Minibinder substitutions against a TY-Chap N-terminal domain-containing protein

The target is a TY-Chap N-terminal domain-containing protein, or possibly one domain of it.

Target sequence: MQQQEHTAAVIARALDKLISEGTDGSYLIVAIDEVYFQFLSIGDLQQRWLYCEAVSNEFLPEGQKLEPEQITALTLLGFVETVETPNYSCDFNISDSAVLADIGRMTLQVFATIYLCPSDSEVDIDLHIEESPPELRLDD

Starting minibinder sequence: MILNITVEIDENGKSIVTIRPSDPKKLRFAEVQLISNRDKDGNLLYFLHLFYYDENDEFKKVAVAFYDSDGIEDGDKKVFSITVTIN

A model of the two together, with the target as the first chain:
């Protein structure tokens, strides 16, 4: 109980850093082994939001693949399945810091209740603040 | 539409993403981001995210995954060739 509360707070702080300190190319990965969420902060300085991907069956081991009812549970949380992205995706509007705590708790709940990760699983939190953003070139 | 994309990653992790749209007048790119992750077997896997506006000024997203092992060494860079179909 206290460990899950601590982990959710660590995730929320990492998300806060991603939003406040992140540059283009910065990201956060929250993972239990092969099960992961990938977060990006997108938008401009006036309006930024979080883009989140939850791992799909394309990248999950055979014994951990989601059944249709588990996929439905993800979509009820706001994740969408599209041909344009290989993972399930969700946008979060960041209105205040309390939303980040809710997202942290949501990721742990999803690990436990949808991906069925054991309750004693170690959560890996990998925040990458990019110092050399990708250079975009358009060549028509 | 088809996007032909070249990703170059140097030894320091600096990346250059070159995009060659088949119809460049129909879109305007907003942001490109690259995530490094691992697959179930520990292989290095990249997710390239493209955020753009279509011809109706609607915000769109596309992402493609590719393995580091598929890259071709070219001097001090690794080069990836990617084709993506967008609506």
């Amino acid at each position: 109980m206290q460990q899950q509360e601590h982990t959710a707070a660590v995730i929320a702080r990492a998300l806060d850093k991603l939003i406040s300190e992140g540059t283009d190319g910065s990201y956060l990965i929250v993972a239990i082994d092969e099960v992961y969420f990938q977060f990006l902060s997108i938008g401009d300085l006036q309006q930024r939001w979080l883009y989140c991907e939850a791992v799909s069956n394309e990248f999950l081991p055979e014994g951990q693949k989601l059944e249709p009812e588990q996929i439905t549970a993800l979509t009820l949380l706001g994740f969408v399945e599209t041909v344009e992205t290989p993972n399930y995706s969700c946008d979060f509007n960041i209105s205040d810091s309390a939303v980040l705590a809710d997202i942290g708790r949501m990721t742990l709940q999803v690990f436990a209740t949808i991906y069925l990760c054991p309750s004693d699983s170690e959560v890996d939190i990998d925040l990458h603040i990019e110092e050399s953003p990708p250079e975009l070139r358009l060549d028509d | 539409m088809i996007l032909n994309i070249t990703v170059e990653i140097d030894e320091n992790g600096k990346s250059i993403v070159t995009i060659r749209p088949s119809d460049p007048k129909k879109l305007r790119f907003a942001e490109v981001q690259l995530i490094s992750n691992r697959d179930k077997d520990g292989n290095l896997l990249y997710f390239l995210h493209l955020f753009y506006y279509d011809e109706n000024d609607e915000f769109k997203k596309v992402a493609v995954a590719f393995y580091d092992s598929d890259g071709i060494e070219d001097g001090d860079k690794k080069v990836f060739s990617i084709t993506v179909t967008i609506n």

The structures and binding effects described here are model predictions, and experiments might show something different.

The first design carries F59G, and its predicted effect on binding, judged against the starting sequence, is neutral. The binder's Phe59, on strand 5, rests against the target's Ile42 and Trp49. Glycine has no side chain to replace it and makes no lasting contact, which suggests that this hydrophobic patch contributes little. The starting sequence remains the working design.

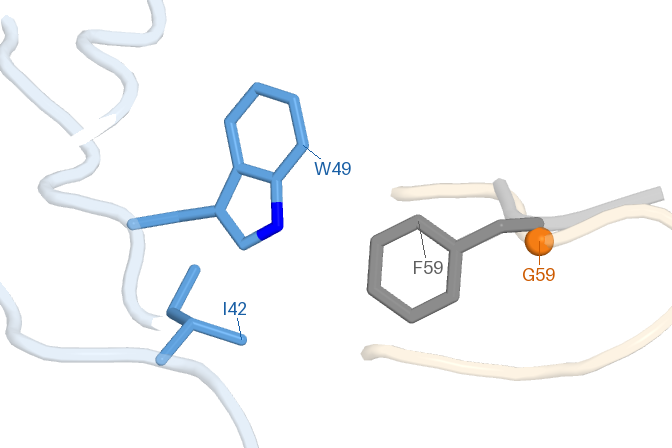
F59G beside the target's Ile42 and Trp49, with the old side chain in gray, the new residue in orange and target residues in blue. Dashes in these pictures mark polar contacts in a single prediction; the text goes by what most predictions agree on, which may be fewer bonds.

Predicted affinity after E31R stands level with that of the working design. On the binder's strand 3, Glu31 lies against the target's Ile42 and close to the like charge of its Asp24. Arginine turns that repulsion into a salt bridge and hydrogen-bonds to the target's Ser41 backbone. The binder's Ile35, Phe51 and Phe59 each give up some packing, which may offset the gain. E31R is not kept.

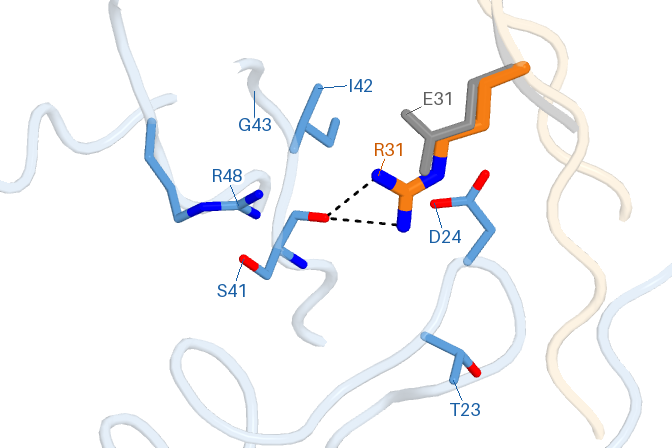
E31R with the target's Asp24, Ser41 and Ile42.

With I19V in place, the target is predicted to be engaged as well as by the working design. The binder's Ile19, on strand 2, pairs through its backbone with the target's Arg137 and Asp139, and its side chain touches the target's Leu136. The shorter valine loses that touch but preserves the pairing, which probably matters more. Ile19 stays.

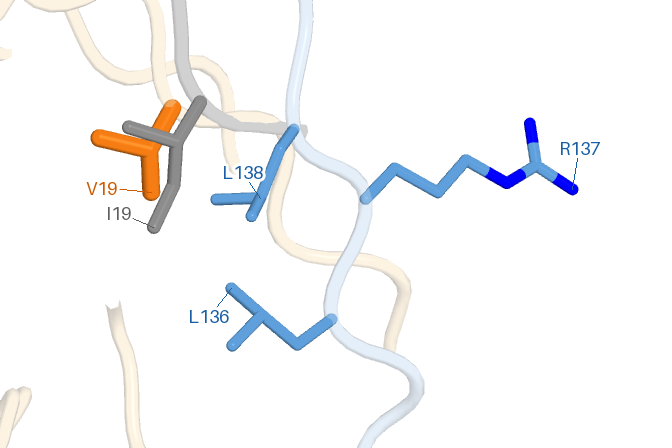
I19V with the target's Leu136, Arg137 and Leu138.

Following E31K, the binder is expected to bind as strongly as before. Like arginine, lysine forms a salt bridge with the target's Asp24, though it loses the contact that Glu31 makes with the target's Ile42. Neither positive residue helps, so the charge at this position seems to count for little. The working design keeps Glu31.

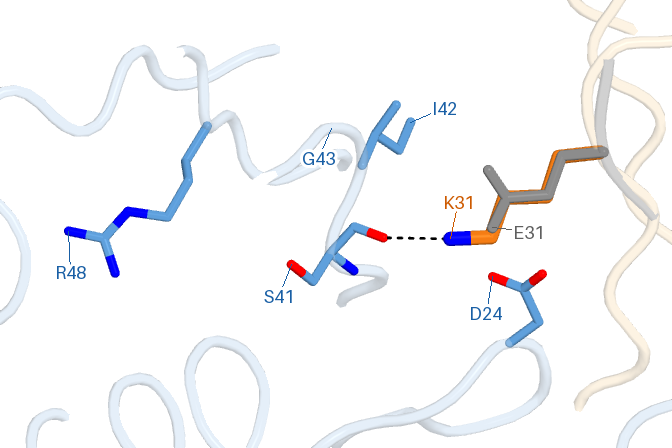
E31K with the target's Asp24, Ile42 and Arg48.

If the binder takes both I19V and Q33K, the complex is predicted to form as readily as before. Val19 again keeps the strand pairing without reaching the target's Leu136. On strand 3, the binder's Gln33 touches the target's Leu40 and hydrogen-bonds to its Ser41 backbone. Lysine does both and adds a salt bridge and a hydrogen bond to the target's Asp24, so another way of reaching this aspartate brings no net gain. Neither substitution is kept.

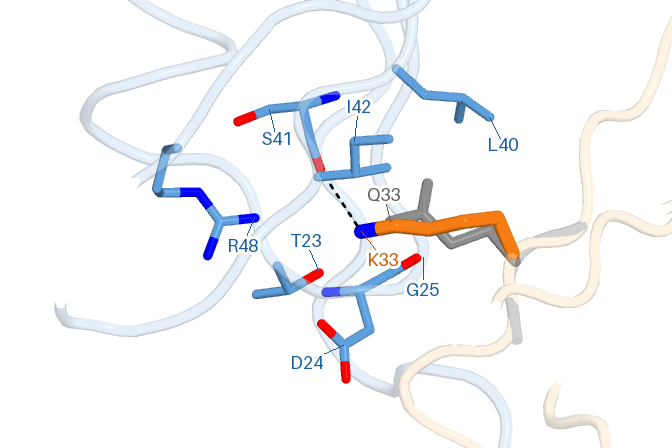
Q33K with the target's Asp24, Leu40 and Ser41.

The computed effect of N37R with A63S is a reduction in binding. The binder's Asn37, on strand 3, sits against the target's Ile29 and hydrogen-bonds to its Gln38. The longer arginine abandons both for the target's Tyr36 and Asp33 backbone. On the binder's strand 5, Ser63 keeps alanine's contacts with the target's Glu84 and Thr85 and adds a hydrogen bond to its Glu53. Losing the asparagine's contacts is a plausible cause, though the substitutions are not tested separately. Both are dropped.

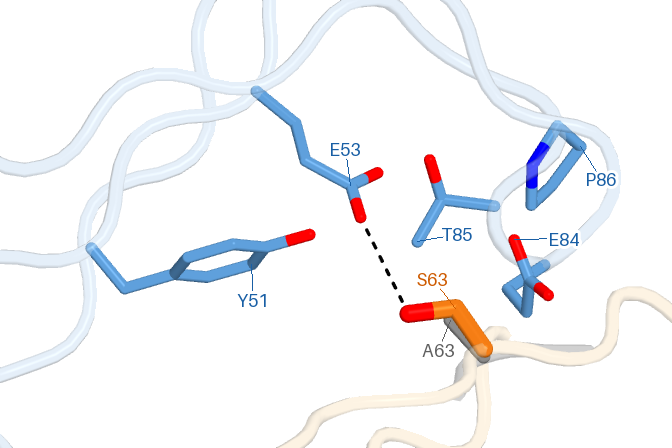
A63S with the target's Glu53, Glu84 and Thr85.

Modelled affinity after F59H stands level with that of the working design. Histidine, smaller and more polar than the binder's Phe59, still meets the target's Trp49 but no longer its Ile42. As with glycine, the position appears tolerant. Phe59 stays.

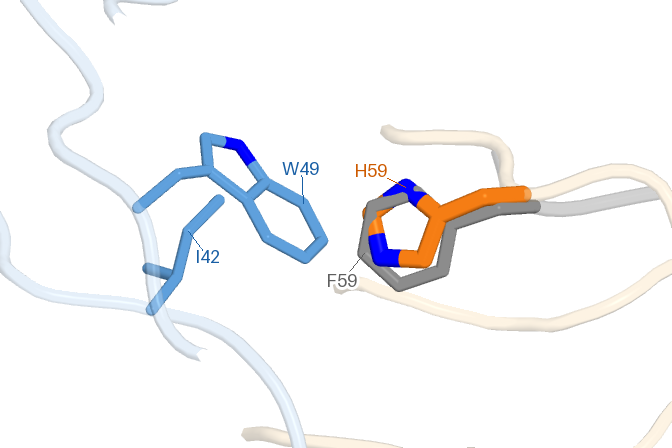
F59H with the target's Ile42 and Trp49.

With N37L and H49A in place, the target is predicted to be engaged less well than by the working design. The binder's Leu37 touches the target's Ile29 and Tyr36 but cannot hydrogen-bond to its Gln38. On strand 4, the binder's His49 lies against the target's Leu40, Tyr51 and Glu53 and hydrogen-bonds to the glutamate, whereas alanine only grazes Leu40. Either the lost polar contacts or the lost bulk could be responsible. Neither substitution is kept.

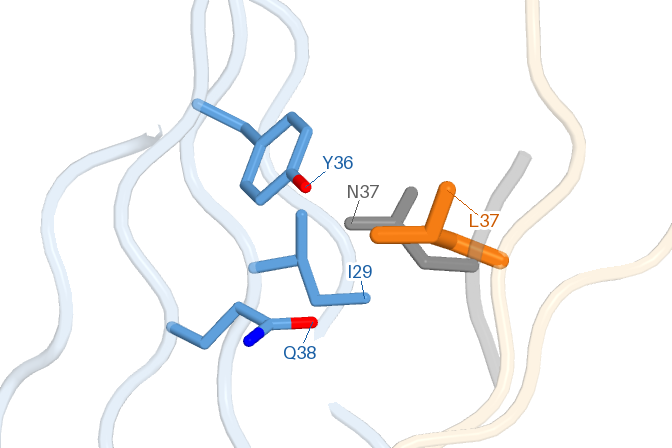
N37L with the target's Ile29, Tyr36 and Gln38.

Following F47N, the binder is predicted to bind far more weakly. Its Phe47, on strand 4, nestles among the target's Gln38, Phe59 and Pro86. With asparagine there, no reliable bound arrangement emerges, so new contacts cannot be described. A small polar side chain is presumably a poor substitute for a ring against the target's phenylalanine and proline. Phe47 stays.

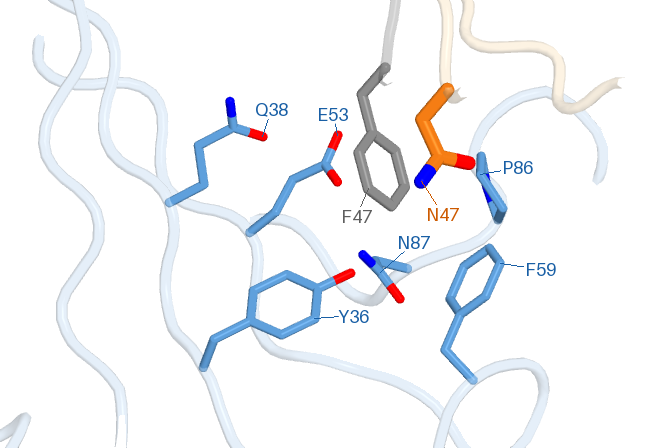
F47N with the target's Gln38, Phe59 and Pro86.

If the binder takes Q33F and H49Y, the complex is predicted to form more readily. The binder's Phe33 gives up glutamine's hydrogen bond to the target's Ser41 and spreads over its Gly25, Leu40 and Ile42. The binder's Tyr49 keeps histidine's contacts with the target's Leu40, Tyr51 and Glu53 and gains a hydrogen bond to its Gln38. The rings probably cover the hydrophobic surface around Leu40 more fully while the hydroxyl satisfies its polar edge, but neither substitution can be credited alone. This becomes the working design.

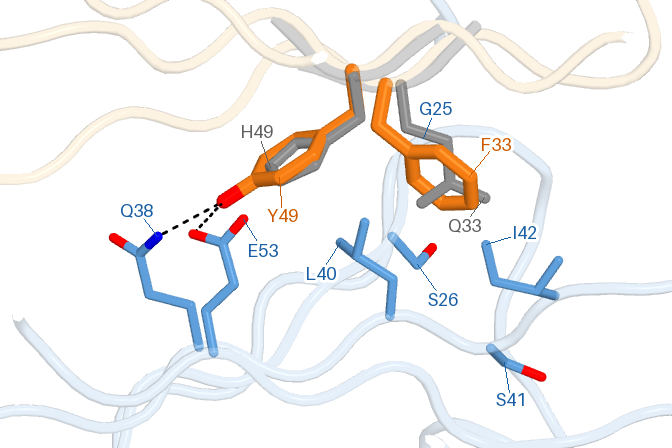
H49Y and Q33F with the target's Gly25, Gln38, Leu40, Ile42 and Glu53.

The predicted effect of F47W with F51V, judged against the working design, is a large reduction in binding. The binder's Trp47 keeps phenylalanine's partners and also reaches the target's Asn87. Further along strand 4, the binder's Phe51 covers the target's Leu40, Ile42 and Tyr51, none of which valine holds steadily. Uncovering that patch is a likely cost, although the bulkier tryptophan may also fit poorly. Both are dropped.

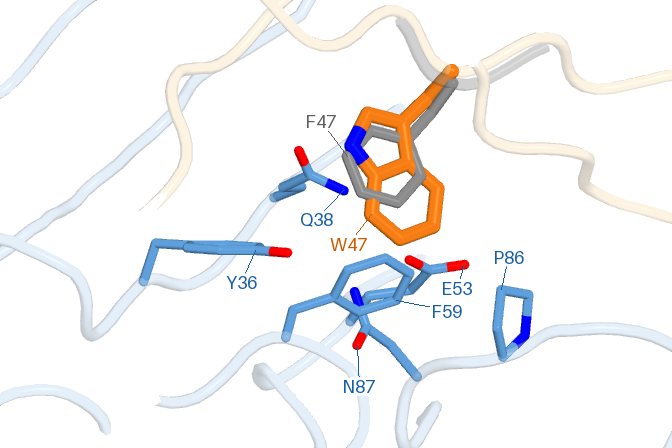
F47W with the target's Gln38, Phe59, Pro86 and Asn87.

Computed affinity after V32F stands level with that of the working design. On strand 3, the binder's Val32 touches the target's Leu136, and phenylalanine extends to its Pro134 and Glu135 as well. The binder's Phe29 loses its own contact with Leu136, so the new ring may largely trade one contact for another. Val32 stays.

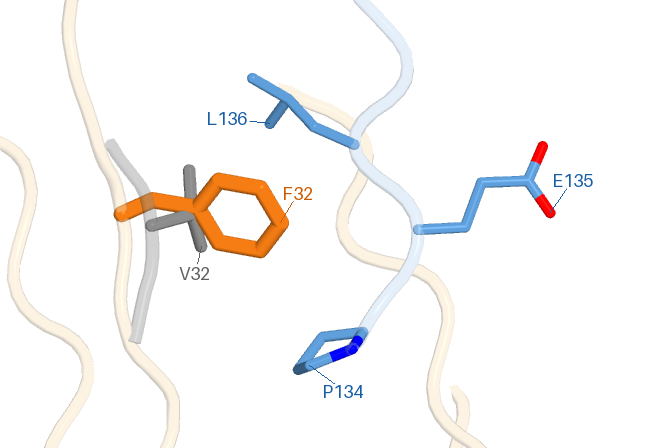
V32F with the target's Pro134, Glu135 and Leu136.

With I16V in place, the target is expected to be engaged as well as by the working design. On strand 2, the binder's Ile16 leans on the target's Arg137, and valine touches both that residue and the target's Glu135. Both side chains are beta-branched and suit a strand, which may make them interchangeable here. I16V is not kept.

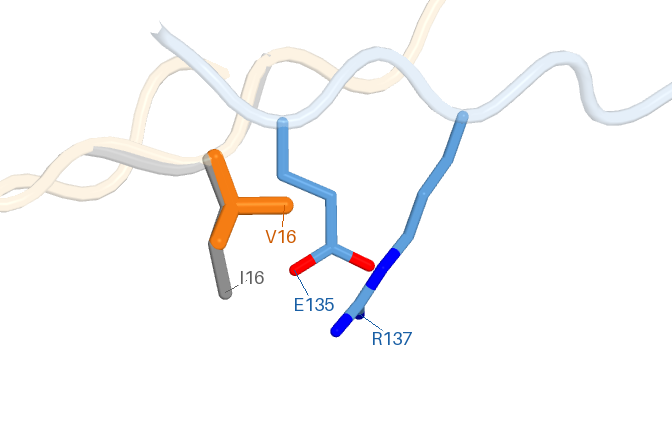
I16V with the target's Glu135 and Arg137.

Following S36R, the binder is predicted to bind more strongly. Its Ser36, on strand 3, hydrogen-bonds to the target's Tyr27, and Arg36 does so through its backbone. Nearby, the binder's Val32 gains contact with the target's Pro134 and its Ile35 with the target's Ile29, while its Glu31 no longer sits close to the target's Asp24. The strand may settle more snugly, but no contact of the arginine side chain explains the gain. S36R joins Q33F and H49Y in the working design.

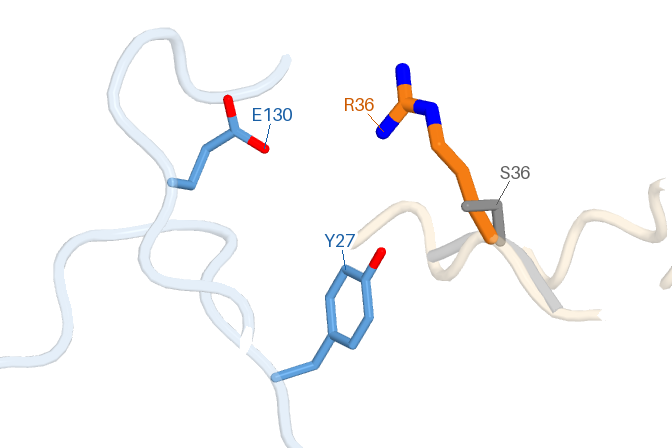
S36R with the target's Tyr27 and Glu130.

If the binder takes K61R, the complex is predicted to form as readily as before. On strand 5, the binder's Lys61 lies against the target's Tyr51 and Thr85. Arginine keeps Tyr51 and exchanges Thr85 for a salt bridge with the target's Asp91, apparently an even trade. Lys61 stays.

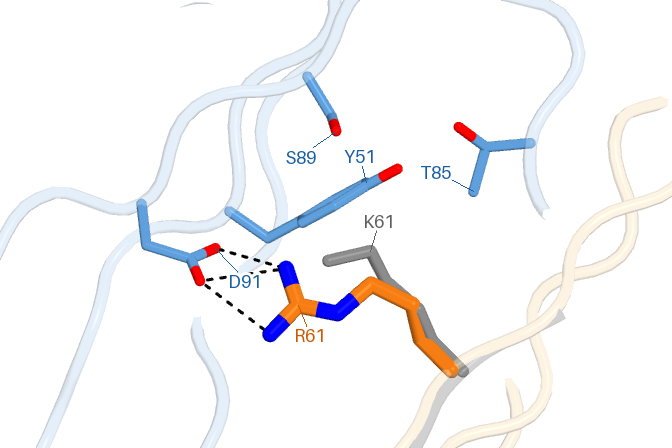
K61R with the target's Tyr51, Thr85 and Asp91.

The modelled effect of P24G on binding is neutral. The binder's Pro24, in a loop, touches Asp140 at the very end of the target chain, and glycine makes no persistent contact. This peripheral interaction seems dispensable. The working design is unchanged.

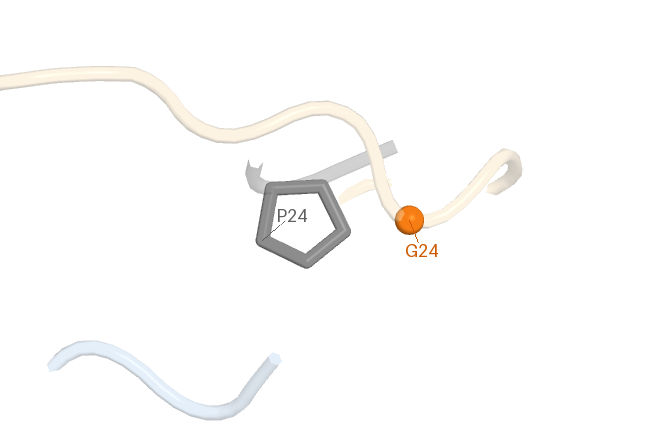
P24G, with the old binder laid onto the new pose and no target residue close enough to be drawn.

Predicted affinity after N37Q with Y49L stands far below that of the working design. The binder's Asn37 and Tyr49 both hydrogen-bond to the target's Gln38, and the tyrosine also bonds to its Glu53. Glutamine moves the amide one carbon further out, and leucine has neither ring nor hydroxyl. The variant has no dependable modelled pose, so disruption of this network is only an inference, and the two effects cannot be separated. Both are dropped.

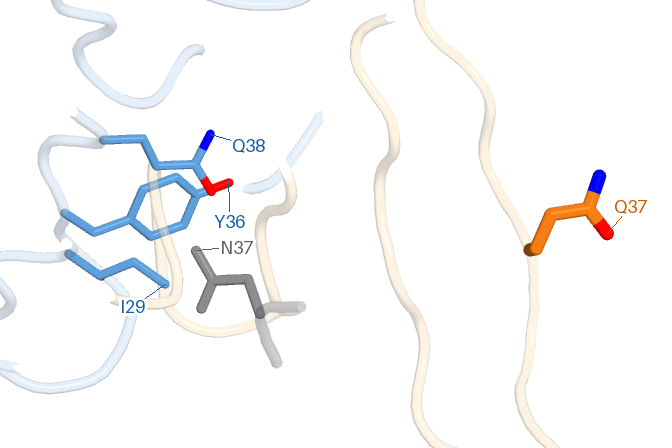
N37Q, laid onto the earlier design's pose, with the target's Ile29, Tyr36 and Gln38.

With N37D and F47Y in place, the target is predicted to be engaged far less well than by the working design. The binder's Asp37 loses asparagine's contacts with the target's Ile29 and Gln38 and only brushes its Tyr36. The binder's Tyr47 keeps the target's Phe59 but loses Gln38 and Pro86, and the binder's Arg36 no longer bonds to the target's Tyr27. A new charge or an added hydroxyl may be hard to accommodate around Gln38, and either could be the cause. Neither is kept.

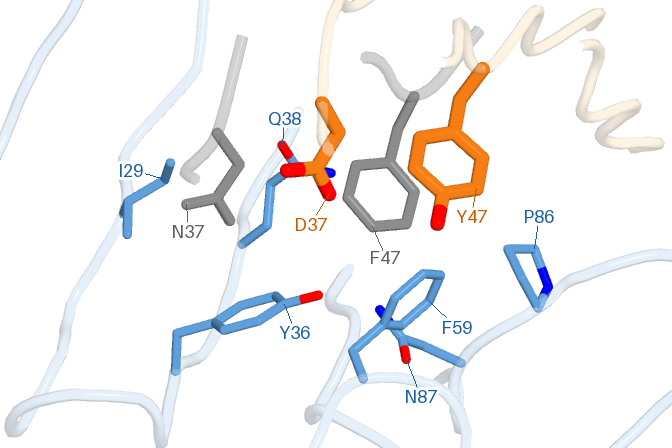
F47Y and N37D with the target's Ile29, Tyr36, Gln38, Phe59 and Pro86.

The best design overall carries Q33F, S36R and H49Y. It is predicted to bind far better than the starting sequence, and its interface is modelled with confidence.

Final sequence: MILNITVEIDENGKSIVTIRPSDPKKLRFAEVFLIRNRDKDGNLLYFLYLFYYDENDEFKKVAVAFYDSDGIEDGDKKVFSITVTIN

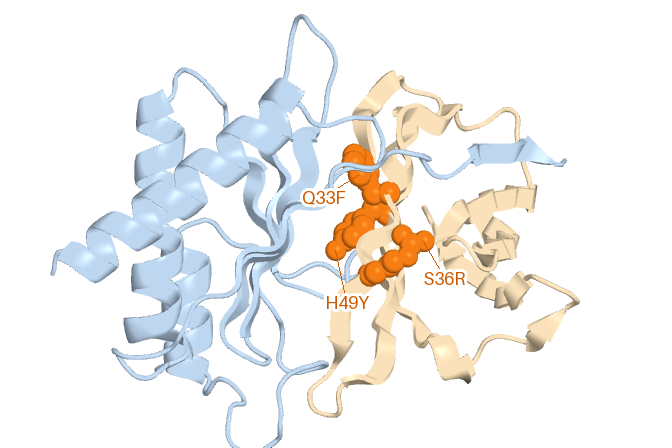
The whole final complex, with the target in pale blue, the binder in pale orange and the side chains of Q33F, S36R and H49Y as orange spheres.

The predictions favor a binder that lays aromatic rings across the target's strands. Phe33, Tyr49 and Phe51 of the binder gather around the target's Leu40, with Tyr49 also hydrogen-bonding to the target's Gln38 and Glu53, while the binder's Phe47 sits against the target's Phe59 and Pro86. They also favor arginine over serine at binder position 36, and asparagine at 37, where a short neutral amide reaches the target's Gln38. Backbone pairing runs from the binder's Ser15, Val17 and Ile19 to the target's Glu135, Arg137 and Asp139, and isoleucine or valine serves equally at binder positions 16 and 19.

The clearest thing to avoid is trading the binder's Phe47 for a small polar residue. Every design that replaces Asn37 or Phe47, or shrinks position 49 or 51, is predicted to bind more weakly, though all except F47N involve paired substitutions. Binder positions 24, 31, 32, 59 and 61 tolerate the changes tried, and added salt bridges to the target's Asp24 or Asp91 bring no predicted gain.